The target is cytochrome c from a Deltaproteobacteria bacterium.

Target sequence: MRRVLPLVLVAACNTSTGAGSSVDGADLYAKFCAPCHGVAGKPDATMIARLGVRDLTSPELRARITPALIDYQIRAGSQNKLMPSFAGAFTDEQIKAIAEYVASPKFLAR

Starting binder sequence: QNSDDSDDDEEESDRRRKKFQEIIKQIIKLSNLMDENSSTKDVQKKFDSLKKRLKELEKQLPKFNDQEFFLYLYASNQLERIEEKLKKRQ

Computed backbone of the complex, before any changes:
Amino acid sequence: MRRVLPLVLVAACNTSTGAGSSVDGADLYAKFCAPCHGVAGKPDATMIARLGVRDLTSPELRARITPALIDYQIRAGSQNKLMPSFAGAFTDEQIKAIAEYVASPKFLAR
Amino acid sequence: QNSDDSDDDEEESDRRRKKFQEIIKQIIKLSNLMDENSSTKDVQKKFDSLKKRLKELEKQLPKFNDQEFFLYLYASNQLERIEEKLKKRQ
Repeated sequence: MRRVLPLVLVAACNTSTGAGSSVDGADLYAKFCAPCHGVAGKPDATMIARLGVRDLTSPELRARITPALIDYQIRAGSQNKLMPSFAGAFTDEQIKAIAEYVASPKFLAR
Repeated sequence: QNSDDSDDDEEESDRRRKKFQEIIKQIIKLSNLMDENSSTKDVQKKFDSLKKRLKELEKQLPKFNDQEFFLYLYASNQLERIEEKLKKRQ
């Protein structure tokens, strides 16, 4: 009886139902940030010129970017108030996930 | 320079912007509730309330500046996405 259980355990591992229960920063960015910042972090020219939306791919920003910088910006919003404060709307874990994604090289590769 | 109407317009613009921003924050919270498989009844009540608040702001649409018009479209599109998900649960 007990020796059969290890075989059933191995068979159960074959059909993973998905292990992703973590917050997905890329998905959150696509849903809530990309409409302004562009799917790849580069807003269209109209968003930049008329609304002052920041290009998240610019070399100047990328040289300074850290997860902590992006985390702060998401919580505070922009000073011109176009980007609202998301503190209290996103959870802390969601904000961290977005910030890690945006700051990562993976963000630029896409 | 007769700027008295201009001062009132700026104050009203600030009030609209703040209301849009609050609606957008609540949309994110509602999206989280849906992702957590919260009760459809609770989600529907929050959705209906947000849609009413957005429609109240919509009455001022001729006065929107570019920022407010964009916030309006953003909120409207997000609520449409949520509405579609609610219909699929039904």

All structures and effects described here are computational predictions, and none has been measured by experiment.

Trial 1. Binder F70, in helix 3, packs against target C36, M47 and L51. What does the swap F70A do to the starting design?

Result: It is expected to reduce affinity. A70 reaches only target L51. Binder S31 and L71 pick up packing on target F32 and P84, respectively, but binder Q21 loses its hydrogen bond to the target K81 backbone. Removing the ring probably costs nonpolar contact and lets the binder settle differently.

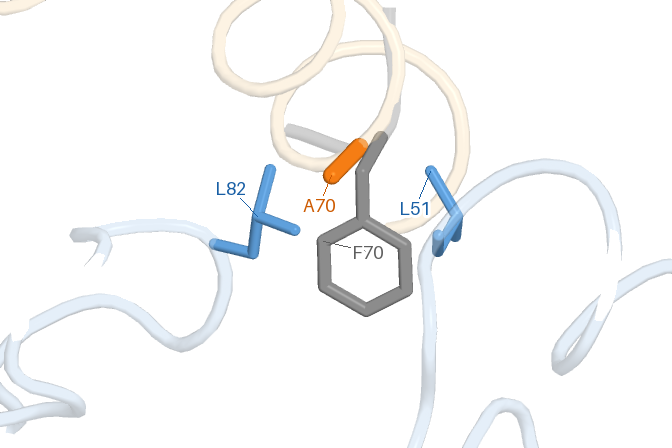
F70A beside target L51 and L82, with the old binder overlaid on the new pose, the old side chain gray, the new one orange and target residues blue. Each close-up shows one of several predicted models, with close polar atoms joined by dashes; the text goes by what most predictions agree on, which may be fewer bonds.

Trial 2. Binder N77, in helix 3, has no steady contact with the target. What follows from N77M?

Result: Affinity is expected to stay about the same. Methionine reaches target P35, but this contact apparently adds little. The starting design remains the running best.

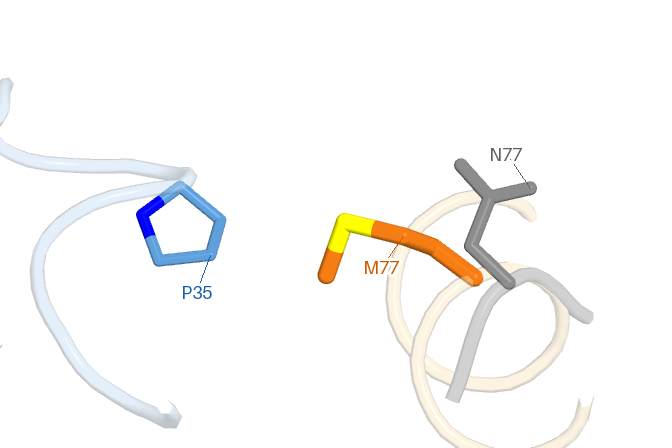
N77M beside target P35.

Trial 3. In helix 1, binder Q21 hydrogen-bonds to the target K81 backbone and packs on target P84. In helix 3, binder F70 rests on target C36, M47 and L51, while binder R81 grazes target K31. How do Q21R, F70L and R81E fare together?

Result: They are expected to reduce affinity greatly. The model cannot place the binder reliably, leaving no new contacts to interpret and no way to single out a swap.

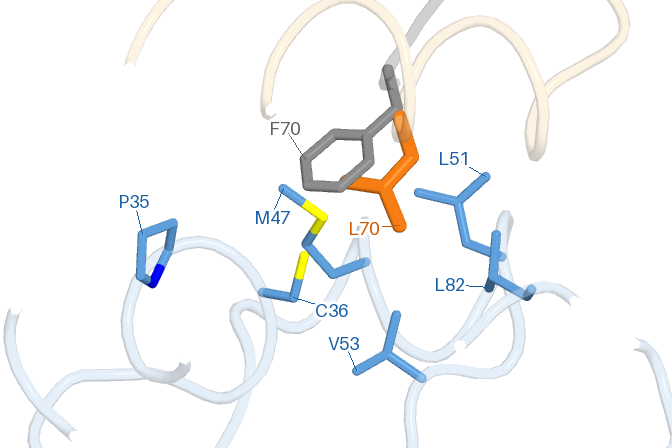
F70L among target P35, C36, M47, L51, V53 and L82.

Trial 4. Binder Y74, in helix 3, hydrogen-bonds to the backbone of target F32 and packs on target P35. What happens with Y74S?

Result: This swap alone is expected to reduce affinity sharply, and the binder's position becomes uncertain. Serine keeps a hydroxyl, but is probably too short to reach the same backbone, and it has no ring to lay against the proline.

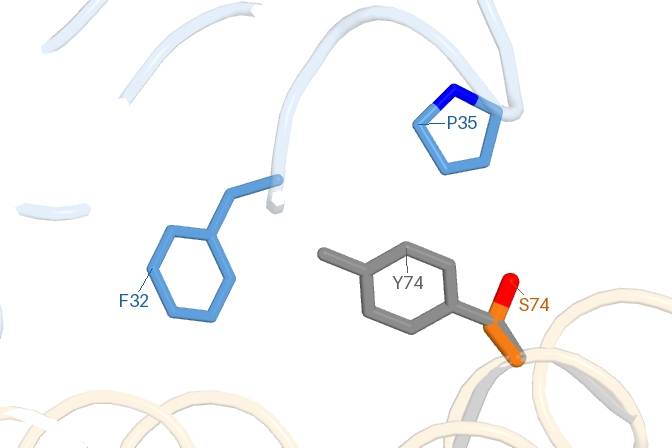
Y74S overlaid on the earlier pose, with target F32 and P35.

Trial 5. Binder Q21 touches target K81 and P84. Binder I28, also in helix 1, packs among target F32, F86, A89 and F90, and binder D66, in helix 3, forms a salt bridge with target R50. What is the effect of Q21E, I28G and D66E?

Result: The combination is expected to reduce affinity greatly, and no dependable pose emerges. Glycine is a plausible cause, since it removes a nonpolar side chain and tends to destabilize helices, but the other swaps may contribute.

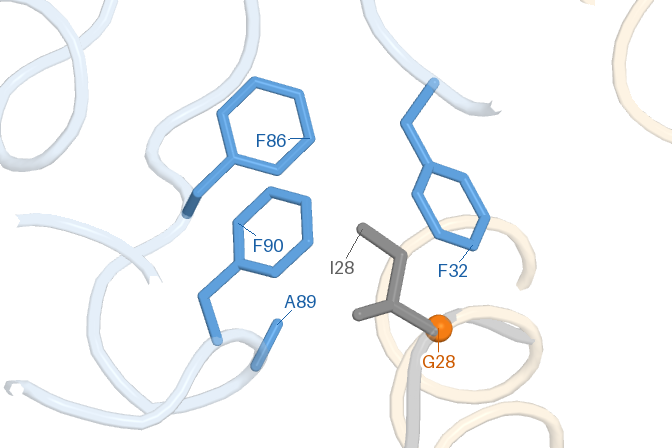
I28G overlaid on the earlier pose, with target F32, F86, A89 and F90.

Trial 6. Binder I28 sits against the largely aromatic patch of target F32, F86, A89 and F90. What does I28F do?

Result: It is expected to reduce affinity by a wide margin, with no convincing placement of the binder. Phenylalanine suits the patch chemically, so its bulk and shape are the likely trouble.

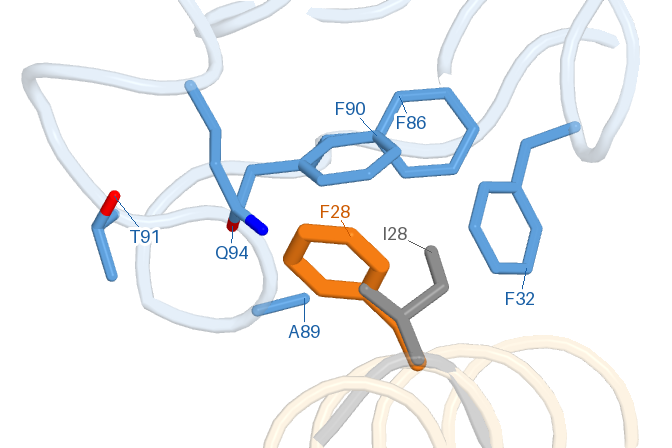
I28F overlaid on the earlier pose, with target F32, F86, A89, F90, T91 and Q94.

Trial 7. With binder I28 still against target F32, F86, A89 and F90, what does I28V do?

Result: It is expected to enhance affinity, and this design becomes the running best. V28 keeps the same partners, while binder I24 now packs on target F86 and binder Y74 on target C36. Valine is one carbon smaller but still branched and nonpolar, which may let neighboring side chains sit closer.

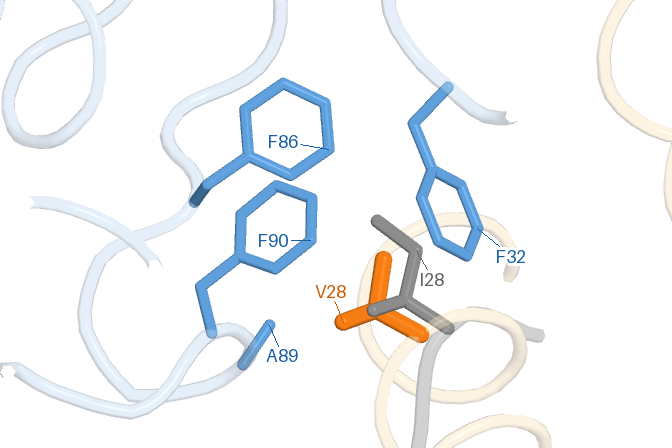
I28V with target F32, F86, A89 and F90.

Trial 8. Binder D35 in helix 1, S38 in a loop and L86 in helix 3 all lack steady target contacts. What comes of D35S, S38A and L86I?

Result: Together they are expected to enhance affinity, and all are carried forward. None of the new residues touches the target steadily, although binder Q67 gains a hydrogen bond to the target N80 backbone. The effect may be indirect, and the contacts do not reveal which swap matters.

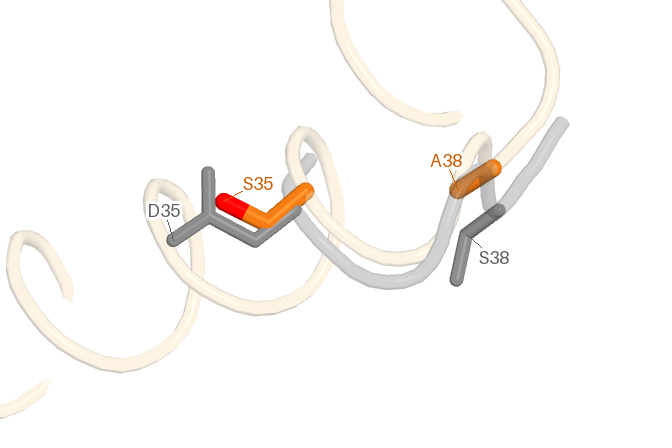
D35S and S38A, with no target residue near enough to be drawn.

Trial 9. Binder K25 and K29, in helix 1, pack on target A89. Binder K85, in helix 3, lies near the like charge of target K31. How do K25Q, K29R and K85Q perform?

Result: They are expected to leave affinity essentially unchanged, and are not kept. Q25 and R29 still pack on target A89 and hydrogen-bond to the backbone of target S85 and G88, respectively. Q85 only brushes target K31. The new bonds may merely replace bonds to water, and removing the like charge brings no evident net gain.

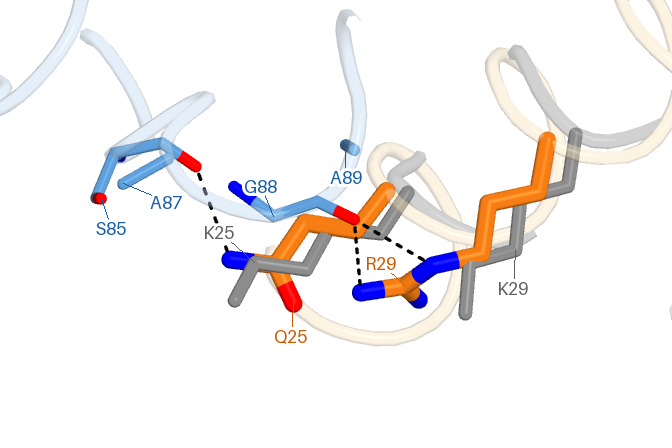
K25Q and K29R beside target S85, A87, G88 and A89.

Trial 10. In the running best, binder F70 packs on target C36, M47, L51 and L82. Binder K41 in helix 2 and L73 in helix 3 make no steady target contact. What do K41S, F70A and L73D do?

Result: This set is expected to enhance affinity and gives a new running best. A70 touches only target L51, S41 and D73 have no steady partners, and binder Y74 loses its packing on target C36. These contacts do not explain the gain. Since F70A alone was unfavorable in the starting design, its effect probably depends on the accompanying or earlier swaps.

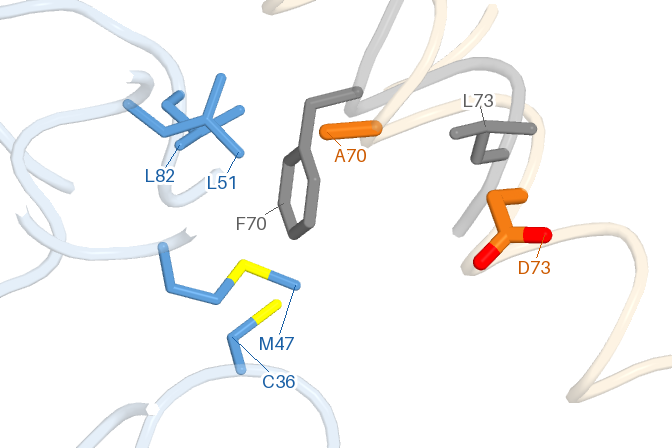
F70A and L73D, with target C36, M47, L51 and L82.

Trial 11. Binder Q21, Q67 and Y74 hydrogen-bond to the backbone of target K81, N80 and F32, respectively. Q21 also packs on target P84, Q67 (helix 3) on target L82, and Y74 on target F32 and P35. What follows from Q21V, Q67E and Y74Q?

Result: Affinity is expected to be greatly reduced, and the binding arrangement is unresolved. Valine cannot form a side-chain hydrogen bond, glutamate adds a charge and glutamine lacks tyrosine's ring. Any of these could matter.

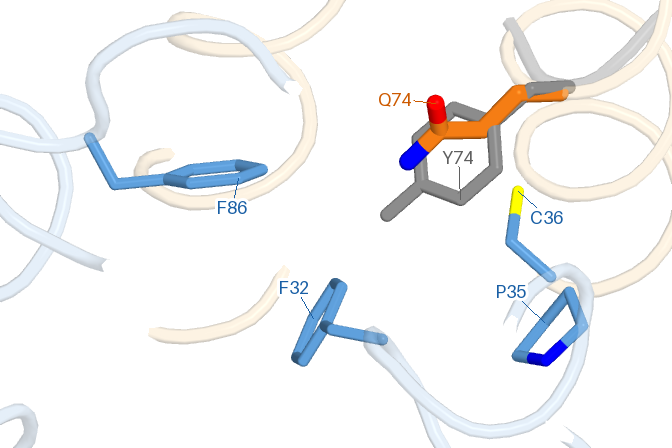
Y74Q with target F32, P35, C36 and F86.

Trial 12. Binder V28 packs on target F32, F86, A89 and F90, binder N32 in helix 1 hydrogen-bonds to target Q94, and binder Y74 engages target F32 and P35. What is the effect of V28T, N32Q and Y74V?

Result: These swaps are expected to reduce affinity severely, leaving no trustworthy pose. Threonine brings a hydroxyl to a nonpolar patch, but losing the tyrosine might be enough by itself, as Y74S suggests.

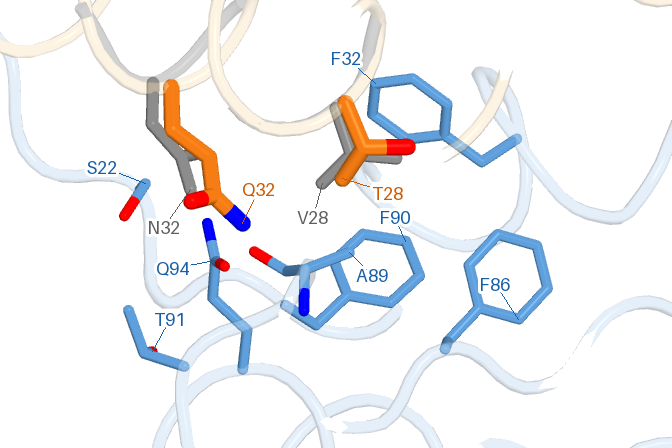
V28T and N32Q overlaid on the earlier pose, with target F32, F86, A89, F90 and Q94.

Trial 13. Binder L71, in helix 3, packs on target L82. What does L71H do?

Result: On its own, it is expected to reduce affinity greatly. H71 packs on target P84 instead. Binder K25 and S31 gain packing on target G88 and F32, respectively, but binder Q21 loses its bond to the target K81 backbone and binder K29 leaves target A89. The polar ring probably fits this nonpolar spot poorly and disturbs the contacts of helix 1.

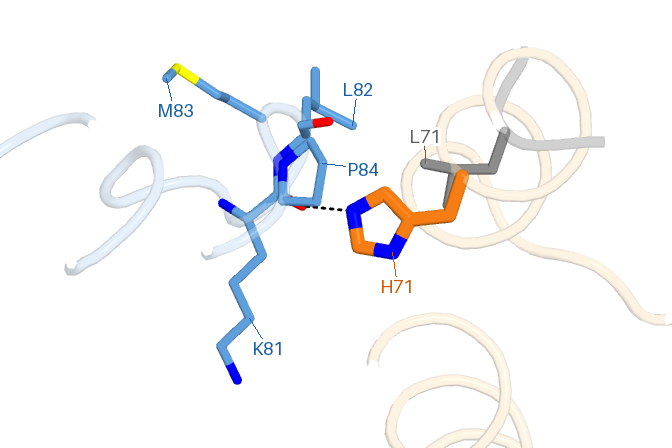
L71H beside target K81, L82, M83 and P84.

Trial 14. Binder R17, in helix 1, packs on target K81, and binder A70 on target L51. Binder R81 lies against target K31 despite their like charges. How do R17Q, A70S and R81T fare?

Result: They are expected to reduce affinity steeply, and the model finds no reliable docking position. Shorter side chains at 17 and 81 may lose useful packing, and serine adds polarity beside a leucine, but these effects cannot be separated.

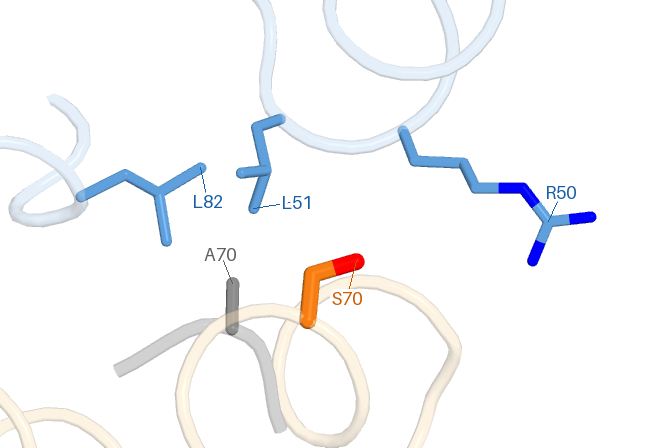
A70S with target R50, L51 and L82.

Trial 15. In helix 1, binder K25 packs on target A89 and binder S31 grazes target F32. Binder Q67 bonds to the target N80 backbone and packs on target L82. What happens with K25R, S31Y and Q67I?

Result: Little change in affinity is expected, so the running best stands. R25 adds hydrogen bonds to the backbone of target S85 and A87, Y31 packs on target L28, K31 and F32, and I67 packs on target N80 and L82. Binder D14 gains a salt bridge with target K81 and binder R17 bonds to the target N80 backbone, while binder R81 leaves target K31. The gains may be offset by what positions 67 and 81 give up.

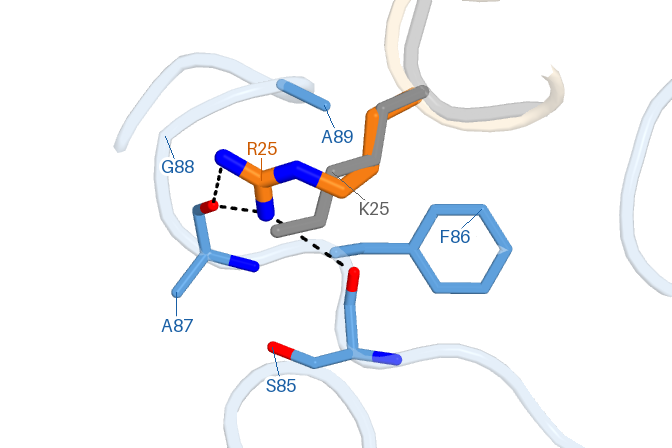
K25R beside target S85, F86, A87, G88 and A89.

Trial 16. Binder Q21 contacts target K81 and P84, binder Y74 contacts target F32 and P35, and binder R81 lies against target K31. What do Q21R, Y74R and R81E do?

Result: The set is expected to reduce affinity greatly, and no pose can be assigned with confidence. Glutamate could in principle attract target K31, but any such benefit is apparently outweighed, perhaps by the loss of Q21 or Y74.

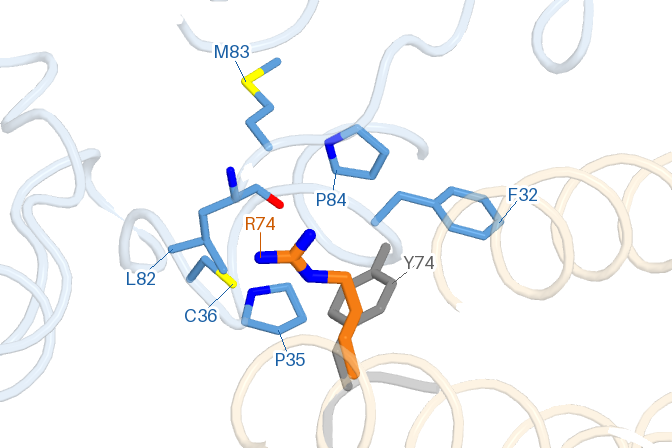
Y74R overlaid on the earlier pose, with target F32, P35, C36, L82, M83 and P84.

Trial 17. Binder S35 and N77 have no steady partners, while binder Q67 bonds to the target N80 backbone and packs on target L82. What comes of S35D, Q67S and N77M?

Result: Affinity is expected to be reduced. The binder shifts, with D35 forming a salt bridge to target K31 but also approaching the like charge of target D27. S67 packs on target K81 and M77 on target P35. Binder A70 moves from target L51 to L82, and helix 1 trades contacts as it does with L71H, losing the Q21 hydrogen bond. Since N77M alone was neutral earlier, the other swaps are likelier causes.

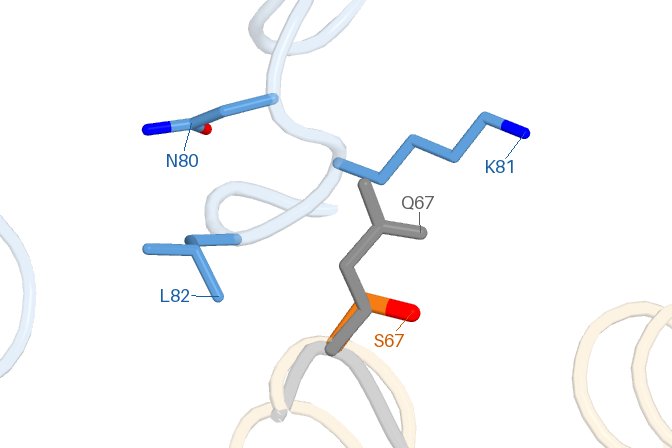
Q67S with target N80, K81 and L82, the old binder overlaid on the new pose.

Trial 18. In helix 1, binder I27 grazes target F32, binder K29 packs on target A89 and binder N32 hydrogen-bonds to target Q94. What is the effect of I27M, K29W and N32T?

Result: They are expected to reduce affinity greatly. M27 has no steady contact, W29 only skims target A89, and T32 sits near target A89 and Q94 without the hydrogen bond. Binder K25 gains a bond to the target A87 backbone and binder S31 packs on target F32, but binder I24 leaves target F86. Helix 1 probably fits less closely, though no swap is isolated.

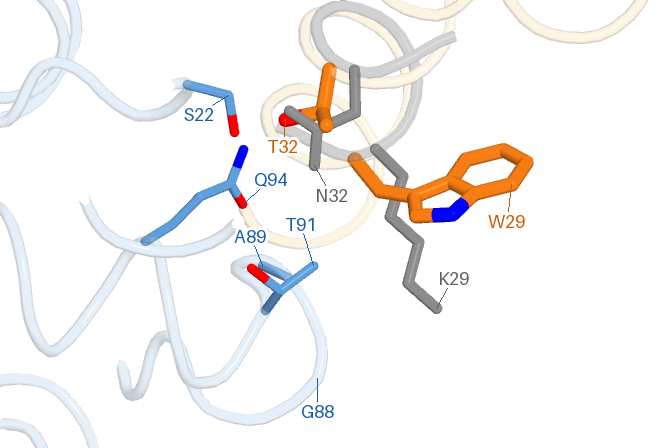
N32T and K29W with target S22, G88, A89, T91 and Q94.

The best design overall comes from trial 10 and carries I28V, D35S, S38A, K41S, F70A, L73D and L86I. Its interface is predicted with confidence, and it is expected to have much higher affinity than the start.

Final binder sequence: QNSDDSDDDEEESDRRRKKFQEIIKQIVKLSNLMSENASTSDVQKKFDSLKKRLKELEKQLPKFNDQEFALYDYASNQLERIEEKIKKRQ

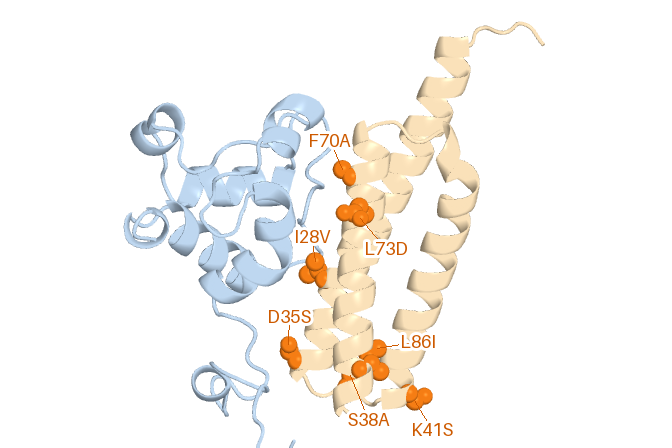
The final complex, with the target pale blue, the binder pale orange and side chains that differ from the start as orange spheres.

The predictions favor a binder that meets this target with helices 1 and 3. Single swaps give the clearest guidance. Binder position 28 needs a compact nonpolar side chain against target F32, F86, A89 and F90, with valine preferred to isoleucine and phenylalanine strongly disfavored. Position 74 favors tyrosine, which combines packing on target F32 and P35 with a backbone hydrogen bond. Position 71 favors leucine over histidine beside target L82.

With less certainty, the predictions favor keeping binder Q21, N32 and Q67 as hydrogen-bond partners for target K81, Q94 and N80, binder D66 opposite target R50, and binder I24 against target F86. Binder position 70 can be as small as alanine, but only in a suitable surrounding sequence.

The changes to avoid are added bulk at binder position 28, replacing Y74, a polar ring at 71, and swaps that disturb the Q21 hydrogen bond. Extra peripheral contacts and the removal of like charges near target K31 bring no predicted gain in the variants tried.